Student: Which surface of the target, L-asparaginase from Campylobacterota, does this nanobody cover? Numbering runs sequentially along each chain.

Target: MIILNTGGTFNKIYDPIKGLLIVPKDNRAVEEILKNINQNITCKGLIYKDSLEFTDEDREKLVATIEKLDEKSIVVVHGTDTMDKSAAYVAQRVKDKCIIFTGSMIPYSIDKAEASSNLTLAIAKGRYAYEEGVFIAMHGIVAKHNRIYKDRQRGVFCLK

Starting binder: QLQLVESGGGLVQAGGSLRLSCTASGRIILMGWFRQGPGKEREFVARIGWSDGSTYYADSVKGRFTISRDNAKNTLYLQMNSLKSEDTAVYYCAAVAFGPSDDALSKPSWGKGTRVTVSS

Modelled complex:
Amino acid sequence: MIILNTGGTFNKIYDPIKGLLIVPKDNRAVEEILKNINQNITCKGLIYKDSLEFTDEDREKLVATIEKLDEKSIVVVHGTDTMDKSAAYVAQRVKDKCIIFTGSMIPYSIDKAEASSNLTLAIAKGRYAYEEGVFIAMHGIVAKHNRIYKDRQRGVFCLK
Amino acid sequence: QLQLVESGGGLVQAGGSLRLSCTASGRIILMGWFRQGPGKEREFVARIGWSDGSTYYADSVKGRFTISRDNAKNTLYLQMNSLKSEDTAVYYCAAVAFGPSDDALSKPSWGKGTRVTVSS
Repeated sequence: MIILNTGGTFNKIYDPIKGLLIVPKDNRAVEEILKNINQNITCKGLIYKDSLEFTDEDREKLVATIEKLDEKSIVVVHGTDTMDKSAAYVAQRVKDKCIIFTGSMIPYSIDKAEASSNLTLAIAKGRYAYEEGVFIAMHGIVAKHNRIYKDRQRGVFCLK
Repeated sequence: QLQLVESGGGLVQAGGSLRLSCTASGRIILMGWFRQGPGKEREFVARIGWSDGSTYYADSVKGRFTISRDNAKNTLYLQMNSLKSEDTAVYYCAAVAFGPSDDALSKPSWGKGTRVTVSS
């Protein structure tokens, strides 16, 4: 199993100079969660953006990276706004792996609970309930990417 | 849209004190104070984590200013003591609100500002 980190709210930290939350060029949120749950899983930082800023080149980079990996289980930490778009993009291109997208509505650096729970859920799916396909693991739900959506009024992911 | 209303600015002699307040509407993640002096860029003053109460201060105000919050009133405070002429600025409340979009979290909301003038 490998974790690919692509940025998003999960990773954000406060920048006191700019007075806003930024996506840092590191993997500290993922690494701290793994330490706290006593897991030794490789994390690779790939993209450091909000998912609204993703280009076609970013999504191609994600696919190309997944296709070169020997690992059959891959967790992708991703921004919530276009997680469904990236999951669908990967699902069209990659058929022989268990790929689980996850993220957070609140940054780990501000409140540890959501990000930790979502990442642990994604890890458990890929490790103990392996199934070829592309999944989203958010808010206590694990489903195929086309069976789950973000309810923007409630700020949560829901089954279709 | 998050609404921020500052108050407590005014004219004060050097060495004096003022207390600023900022009332927010909505669900807050983080709040802080910034200031803009005459002919200067806006600069950080202090912030407070809304959940954990952690505080951070700019070096220029440490030991003189105290940031605090009242979660029940959704209100941020800045106690300014030992004021200097260099503290003359428009003071802005800034907040990061919980929202449905990733980019909403990256875009702070700002108050209109309250003017503080420190006379020598």

Tutor: It covers exposed tyrosine and leucine side chains on strands, a polar region containing two aspartates, and a loop bearing methionine and isoleucines. All structures and binding effects here come from a prediction model, not from experiments.

Student: The first mutant pairs G49S with S106N. Binder Gly49 has no steady contact, while Ser106 hydrogen-bonds to target Lys12 and the Leu21 backbone. What happens?

Tutor: It is superior by the score and becomes the incumbent, the design that mutations now build on. Ser49 meets target Ile110 and hydrogen-bonds to its backbone, while Asn106 bonds to target Lys12 and Asp50. Either new polar contact could be responsible.

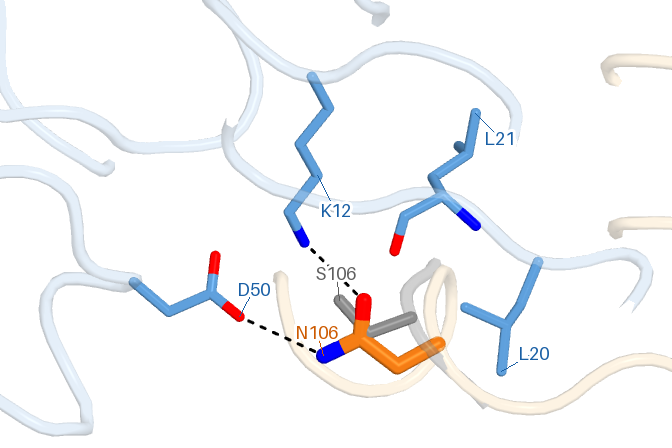
S106N near target Lys12, Leu21 and Asp50, with the old side chain gray, the new one orange and target residues blue. Throughout, dashed lines are the polar contacts of just the one model drawn; the text follows the consensus of the predictions, so the two can differ.

Student: What about V96I? Binder Val96 only grazes target Gly19 and Leu21.

Tutor: This is expected to enhance affinity greatly, and it is kept. Ile96 rests against target Tyr14, Leu20 and Leu21, so its extra carbon probably fills a hydrophobic gap that valine leaves open.

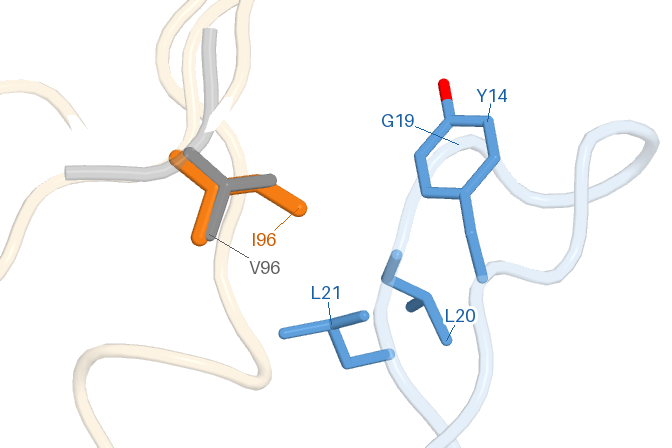
V96I with target Tyr14, Gly19, Leu20 and Leu21.

Student: Binder Pro108 lightly brushes target Gly19 and Leu20. How does P108Y fare?

Tutor: It is far inferior by the score, so proline stays. Tyr108 contacts both residues and hydrogen-bonds to target Tyr14, but binder Ile96 loses Tyr14 and Leu20. The ring seems to displace more useful packing.

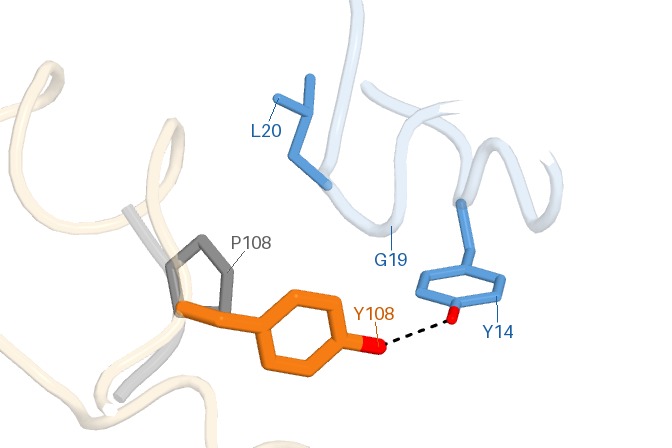
P108Y with target Tyr14, Gly19 and Leu20.

Student: F98Y adds a hydroxyl to a ring lying against target Met105, Ile106 and Gly155. What follows?

Tutor: Affinity is expected to fall, and Phe98 remains. Tyrosine keeps Met105 and Ile106 and hydrogen-bonds to the Gly155 backbone. Perhaps that bond doesn't repay the cost of stripping water from the hydroxyl.

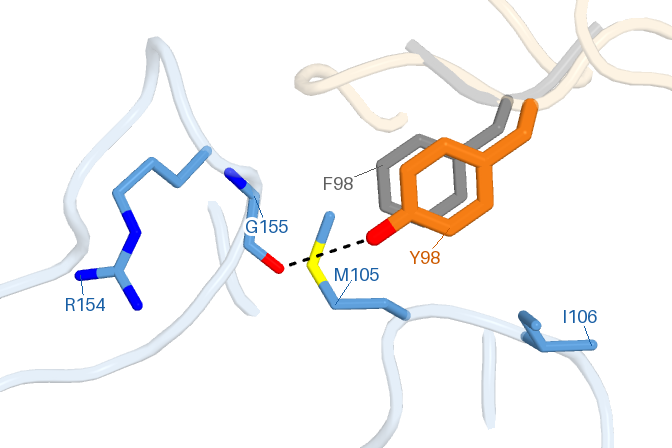
F98Y with target Met105, Ile106 and Gly155.

Student: And L30F, where the leucine leans on target Tyr14?

Tutor: The mutant is far inferior by the score and is dropped. No reliable binding arrangement emerges, so there are no new contacts to interpret. The ring may simply be too bulky there.

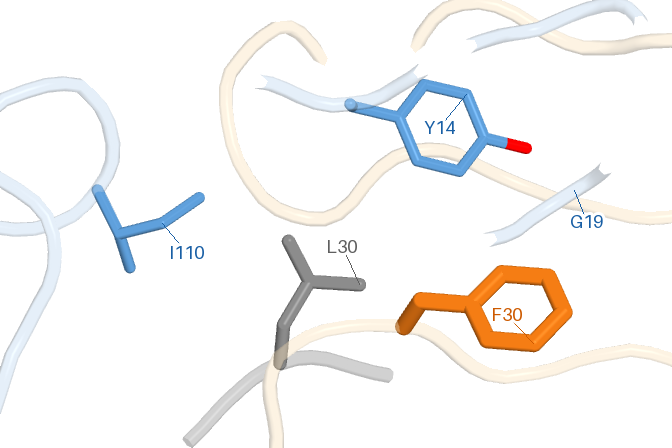
L30F with target Tyr14, Gly19 and Ile110.

Student: Binder Asp52 hardly reaches target Ile110. What does D52S do?

Tutor: It is expected to enhance affinity and joins the incumbent. Serine hardly reaches Ile110 either, but elsewhere binder Leu105 gains packing and a backbone hydrogen bond with target Leu21. Removing a negative charge near target Asp111 might help, though the local contacts don't explain the gain.

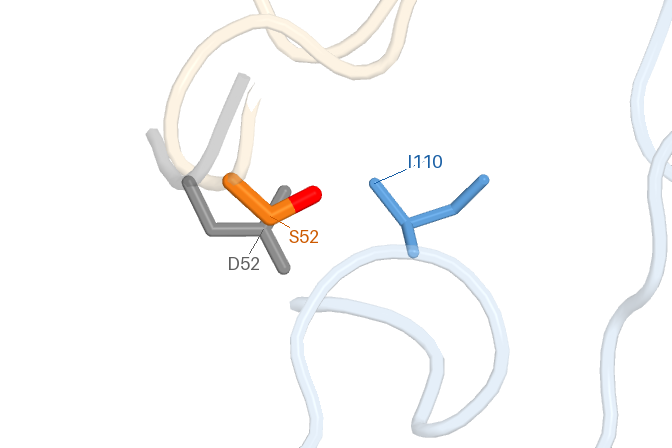
D52S with target Ile110.

Student: Suppose I96R and P108Y come together. Binder Ile96 sits against target Tyr14, Leu20 and Leu21, and Pro108 against target Gly19 and Leu20.

Tutor: That pair is expected to reduce affinity sharply, and the incumbent stands. The binder cannot be placed with confidence. P108Y already fares badly alone, and putting arginine's charge into a hydrophobic patch may add to the trouble.

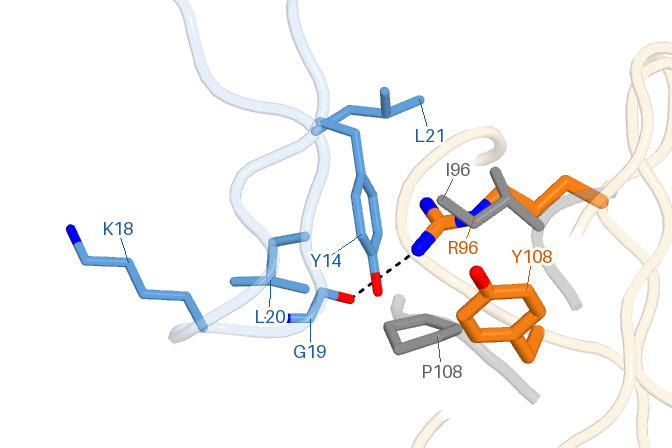
I96R and P108Y with target Tyr14, Gly19, Leu20 and Leu21.

Student: What of G99K, where the glycine just skims target Met105?

Tutor: The score is essentially unchanged, so glycine stays. Lysine also just skims Met105, suggesting that its long side chain finds no partner.

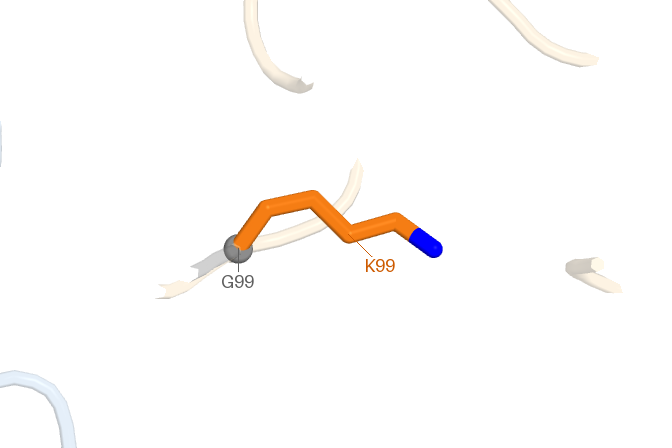
G99K, with no target residue close enough to draw.

Student: Next is D102L with P108L. Binder Asp102 hydrogen-bonds to target Thr9, has backbone hydrogen bonds with Lys12 and Asp81, and lies against the like-charged Asp50 and Asp81. Binder Pro108 covers target Gly19 and Leu20.

Tutor: By the score this is far inferior, and neither mutation is kept. No trustworthy pose is predicted. Lost hydrogen bonds or the loss of proline's rigidity could matter, but this mutant cannot separate them.

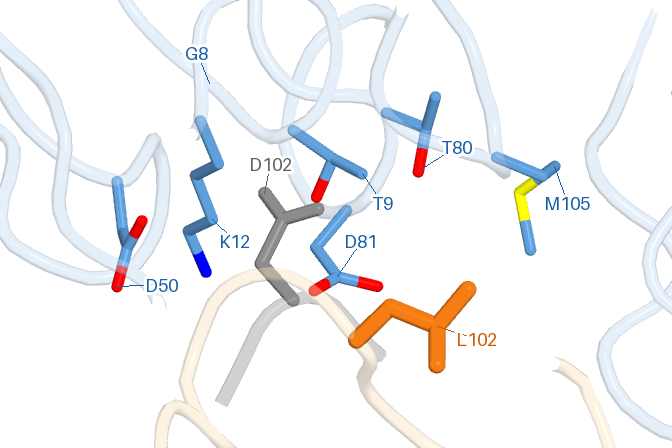
D102L with target Thr9, Lys12, Asp50 and Asp81.

Student: How about L30I with P108D? The leucine touches target Tyr14, and the proline target Gly19 and Leu20.

Tutor: A large reduction in affinity is expected, so both are discarded. Ile30 shifts to target Ile110. Asp108 hydrogen-bonds to target Tyr14 and Gly19 but leaves Leu20, and binder Phe34, Phe44 and Phe98 each lose a contact. The new polar bonds apparently cannot replace that packing.

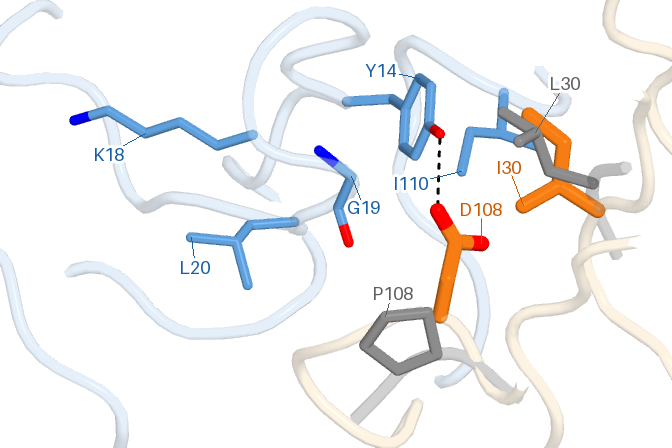
P108D and L30I with target Tyr14, Gly19, Leu20 and Ile110.

Student: Binder Pro100 has a backbone hydrogen bond with target Lys150 and rests on Arg152. Does P100D matter?

Tutor: Predicted affinity stays about level, and proline is retained. Asp100 preserves those contacts and adds a backbone hydrogen bond with Arg152. No salt bridge appears, which may be why the charge brings no benefit.

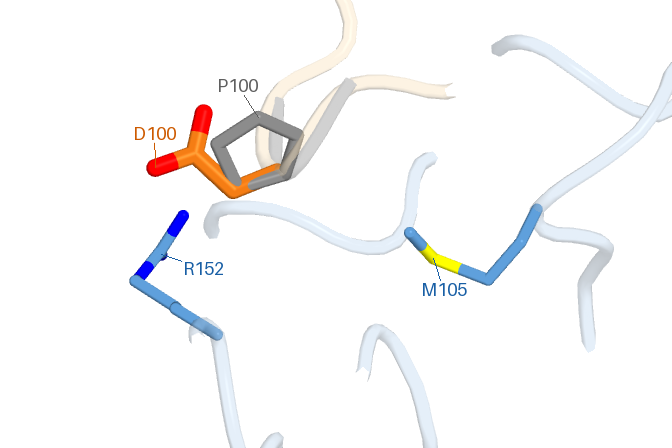
P100D with target Met105 and Arg152.

Student: And L30I with I96F? Both old residues touch target Tyr14, and binder Ile96 also meets target Leu20 and Leu21.

Tutor: This mutant is far inferior by the score and is set aside. Those contacts persist, with Ile30 adding target Ile110 and Phe96 adding Gly19. However, binder Pro108 loses Gly19, and binder Leu105 loses its backbone bond to Leu21. Crowding is plausible, though neither mutation is isolated.

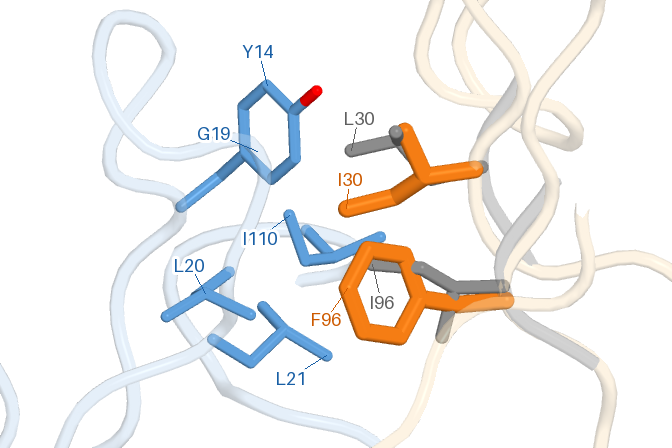
I96F and L30I with target Tyr14, Gly19, Leu20, Leu21 and Ile110.

Student: L30N and S49T change residues that lie against target Tyr14 and Ile110, respectively. What is the result?

Tutor: Together they are expected to reduce affinity greatly, leaving the incumbent in place. Asn30 and Thr49 scarcely reach those partners. A polar amide may suit the aromatic ring poorly, or threonine's methyl group may spoil a close fit.

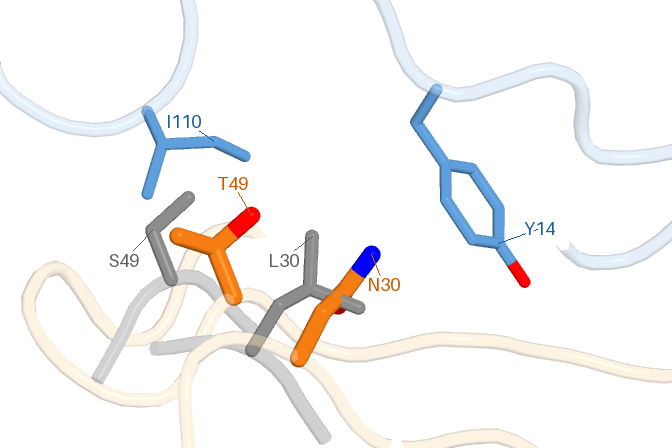
L30N and S49T with target Tyr14 and Ile110.

Student: What does D102L do alone, given the aspartate's contacts with target Thr9, Lys12, Asp50 and Asp81?

Tutor: It roughly ties by the score and is not adopted. Leu102 lies instead along target Arg152 to Gly155, while binder Ser101 and Asp103 hydrogen-bond to target Asp81 and Thr80, respectively. This rearrangement may compensate. The earlier double mutant's loss therefore points to P108L or to the combination.

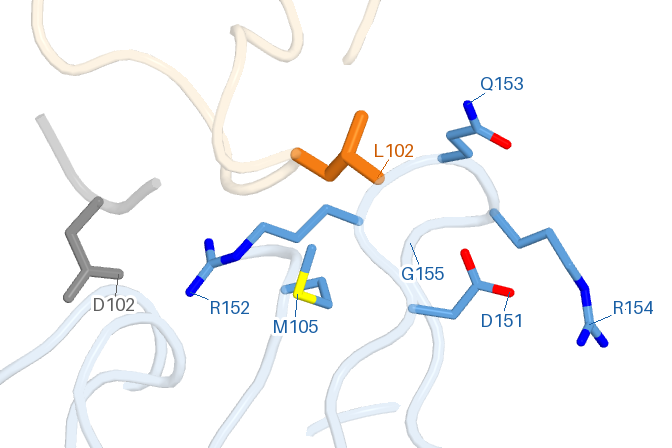
D102L, with the old binder laid onto the new pose, near target Met105 and Asp151 to Gly155.

Student: Consider S101T with D102S. Binder Ser101 has only glancing contact with target Leu52, Asp81, Lys150 and Arg152, and Asp102 has the same polar network as before.

Tutor: Little change in affinity is expected, so neither is carried forward. Thr101 meets target Asp81, and Ser102 hydrogen-bonds to Asp50 and Asp81. Relief of charge repulsion may be offset by losing the bond to target Thr9 and binder Asn106's bond to Asp50.

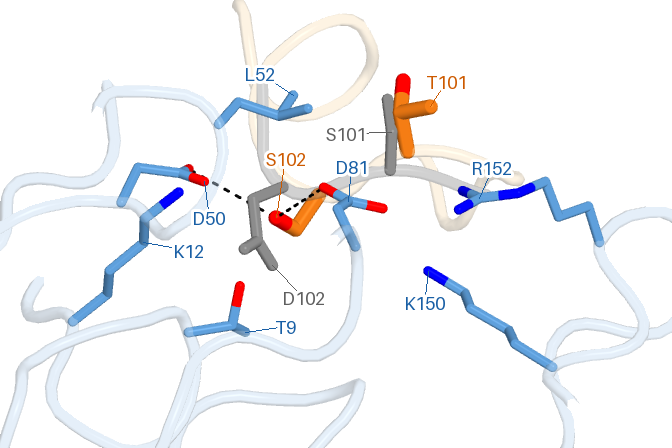
D102S and S101T with target Thr9, Lys12, Asp50 and Asp81.

Student: What about F98T with L105I? Binder Phe98 covers target Met105, Ile106 and Gly155. Binder Leu105 touches target Thr9, Lys12 and Leu21, with a backbone bond to Leu21.

Tutor: The pair is inferior by the score and is not kept. Thr98 has no steady contact, and Ile105 only brushes Lys12 and Leu21. Losing the aromatic packing is a plausible cause, but either mutation could contribute.

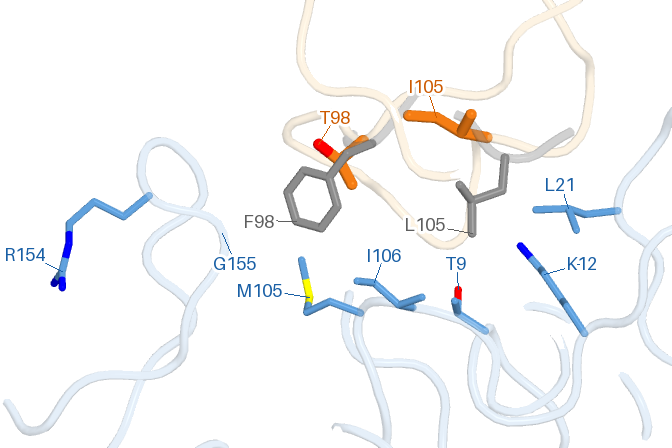
L105I and F98T with target Lys12, Leu21, Met105 and Ile106.

Student: And L30V with L105S? Binder Leu30 rests on target Tyr14, and binder Leu105 on target Thr9, Lys12 and Leu21.

Tutor: This is expected to enhance affinity and becomes the incumbent. Val30 keeps Tyr14, while Ser105 merely grazes Leu21. Binder Tyr56 now meets target Pro16, and binder Ser101 and Asp102 gain hydrogen bonds to target Asp81 and Thr80, respectively. Asp102 also moves clear of target Asp50. Smaller side chains may let the loops settle, though neither mutation can be credited alone.

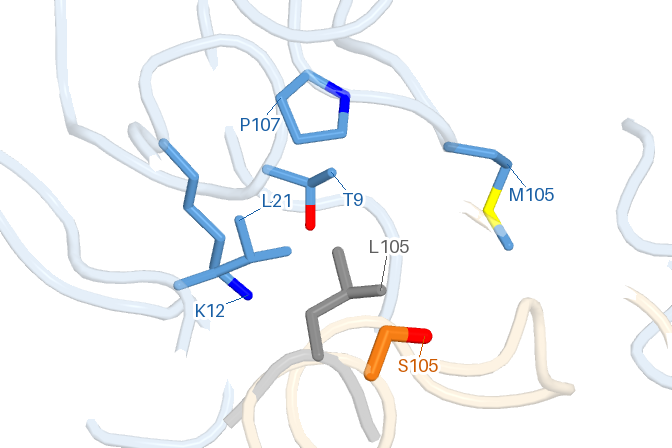
L105S with target Thr9, Lys12, Leu21, Met105 and Pro107.

Student: Which design comes out best overall?

Tutor: The one carrying L30V, G49S, D52S, V96I, L105S and S106N. It is far superior to the start by the score, with a confidently predicted interface.

Final binder: QLQLVESGGGLVQAGGSLRLSCTASGRIIVMGWFRQGPGKEREFVARISWSSGSTYYADSVKGRFTISRDNAKNTLYLQMNSLKSEDTAVYYCAAIAFGPSDDASNKPSWGKGTRVTVSS

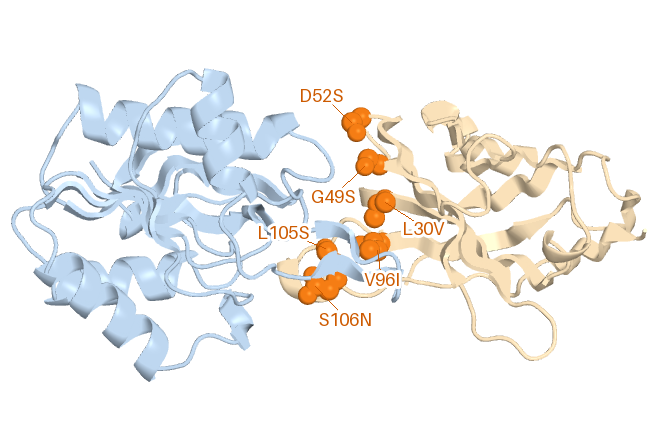
The whole final complex, with the target pale blue, the binder pale orange and side chains that differ from the start as orange spheres.

Student: So what does this target want from a binder?

Tutor: The predictions favor closely fitted hydrophobic side chains on target Tyr14, Gly19, Leu20 and Leu21: isoleucine at binder position 96, proline at 108, and valine or leucine at 30. They also favor phenylalanine at 98 against target Met105 and Ile106.

Around that packing, they favor small, neutral polar residues: serines at binder positions 49 and 52 by target Ile110, and asparagine at 106 bonding to target Lys12 and Asp50. Binder positions 99 to 102 tolerate several changes, and 105 can be serine, at least alongside Val30.

They disfavor aromatic bulk at 30 or 108 and a hydroxyl on the ring at 98. Arginine or phenylalanine at 96 also looks risky, though each appears only in a pair. Above all, they argue against gaining a hydrogen bond at the expense of the packing around target Tyr14.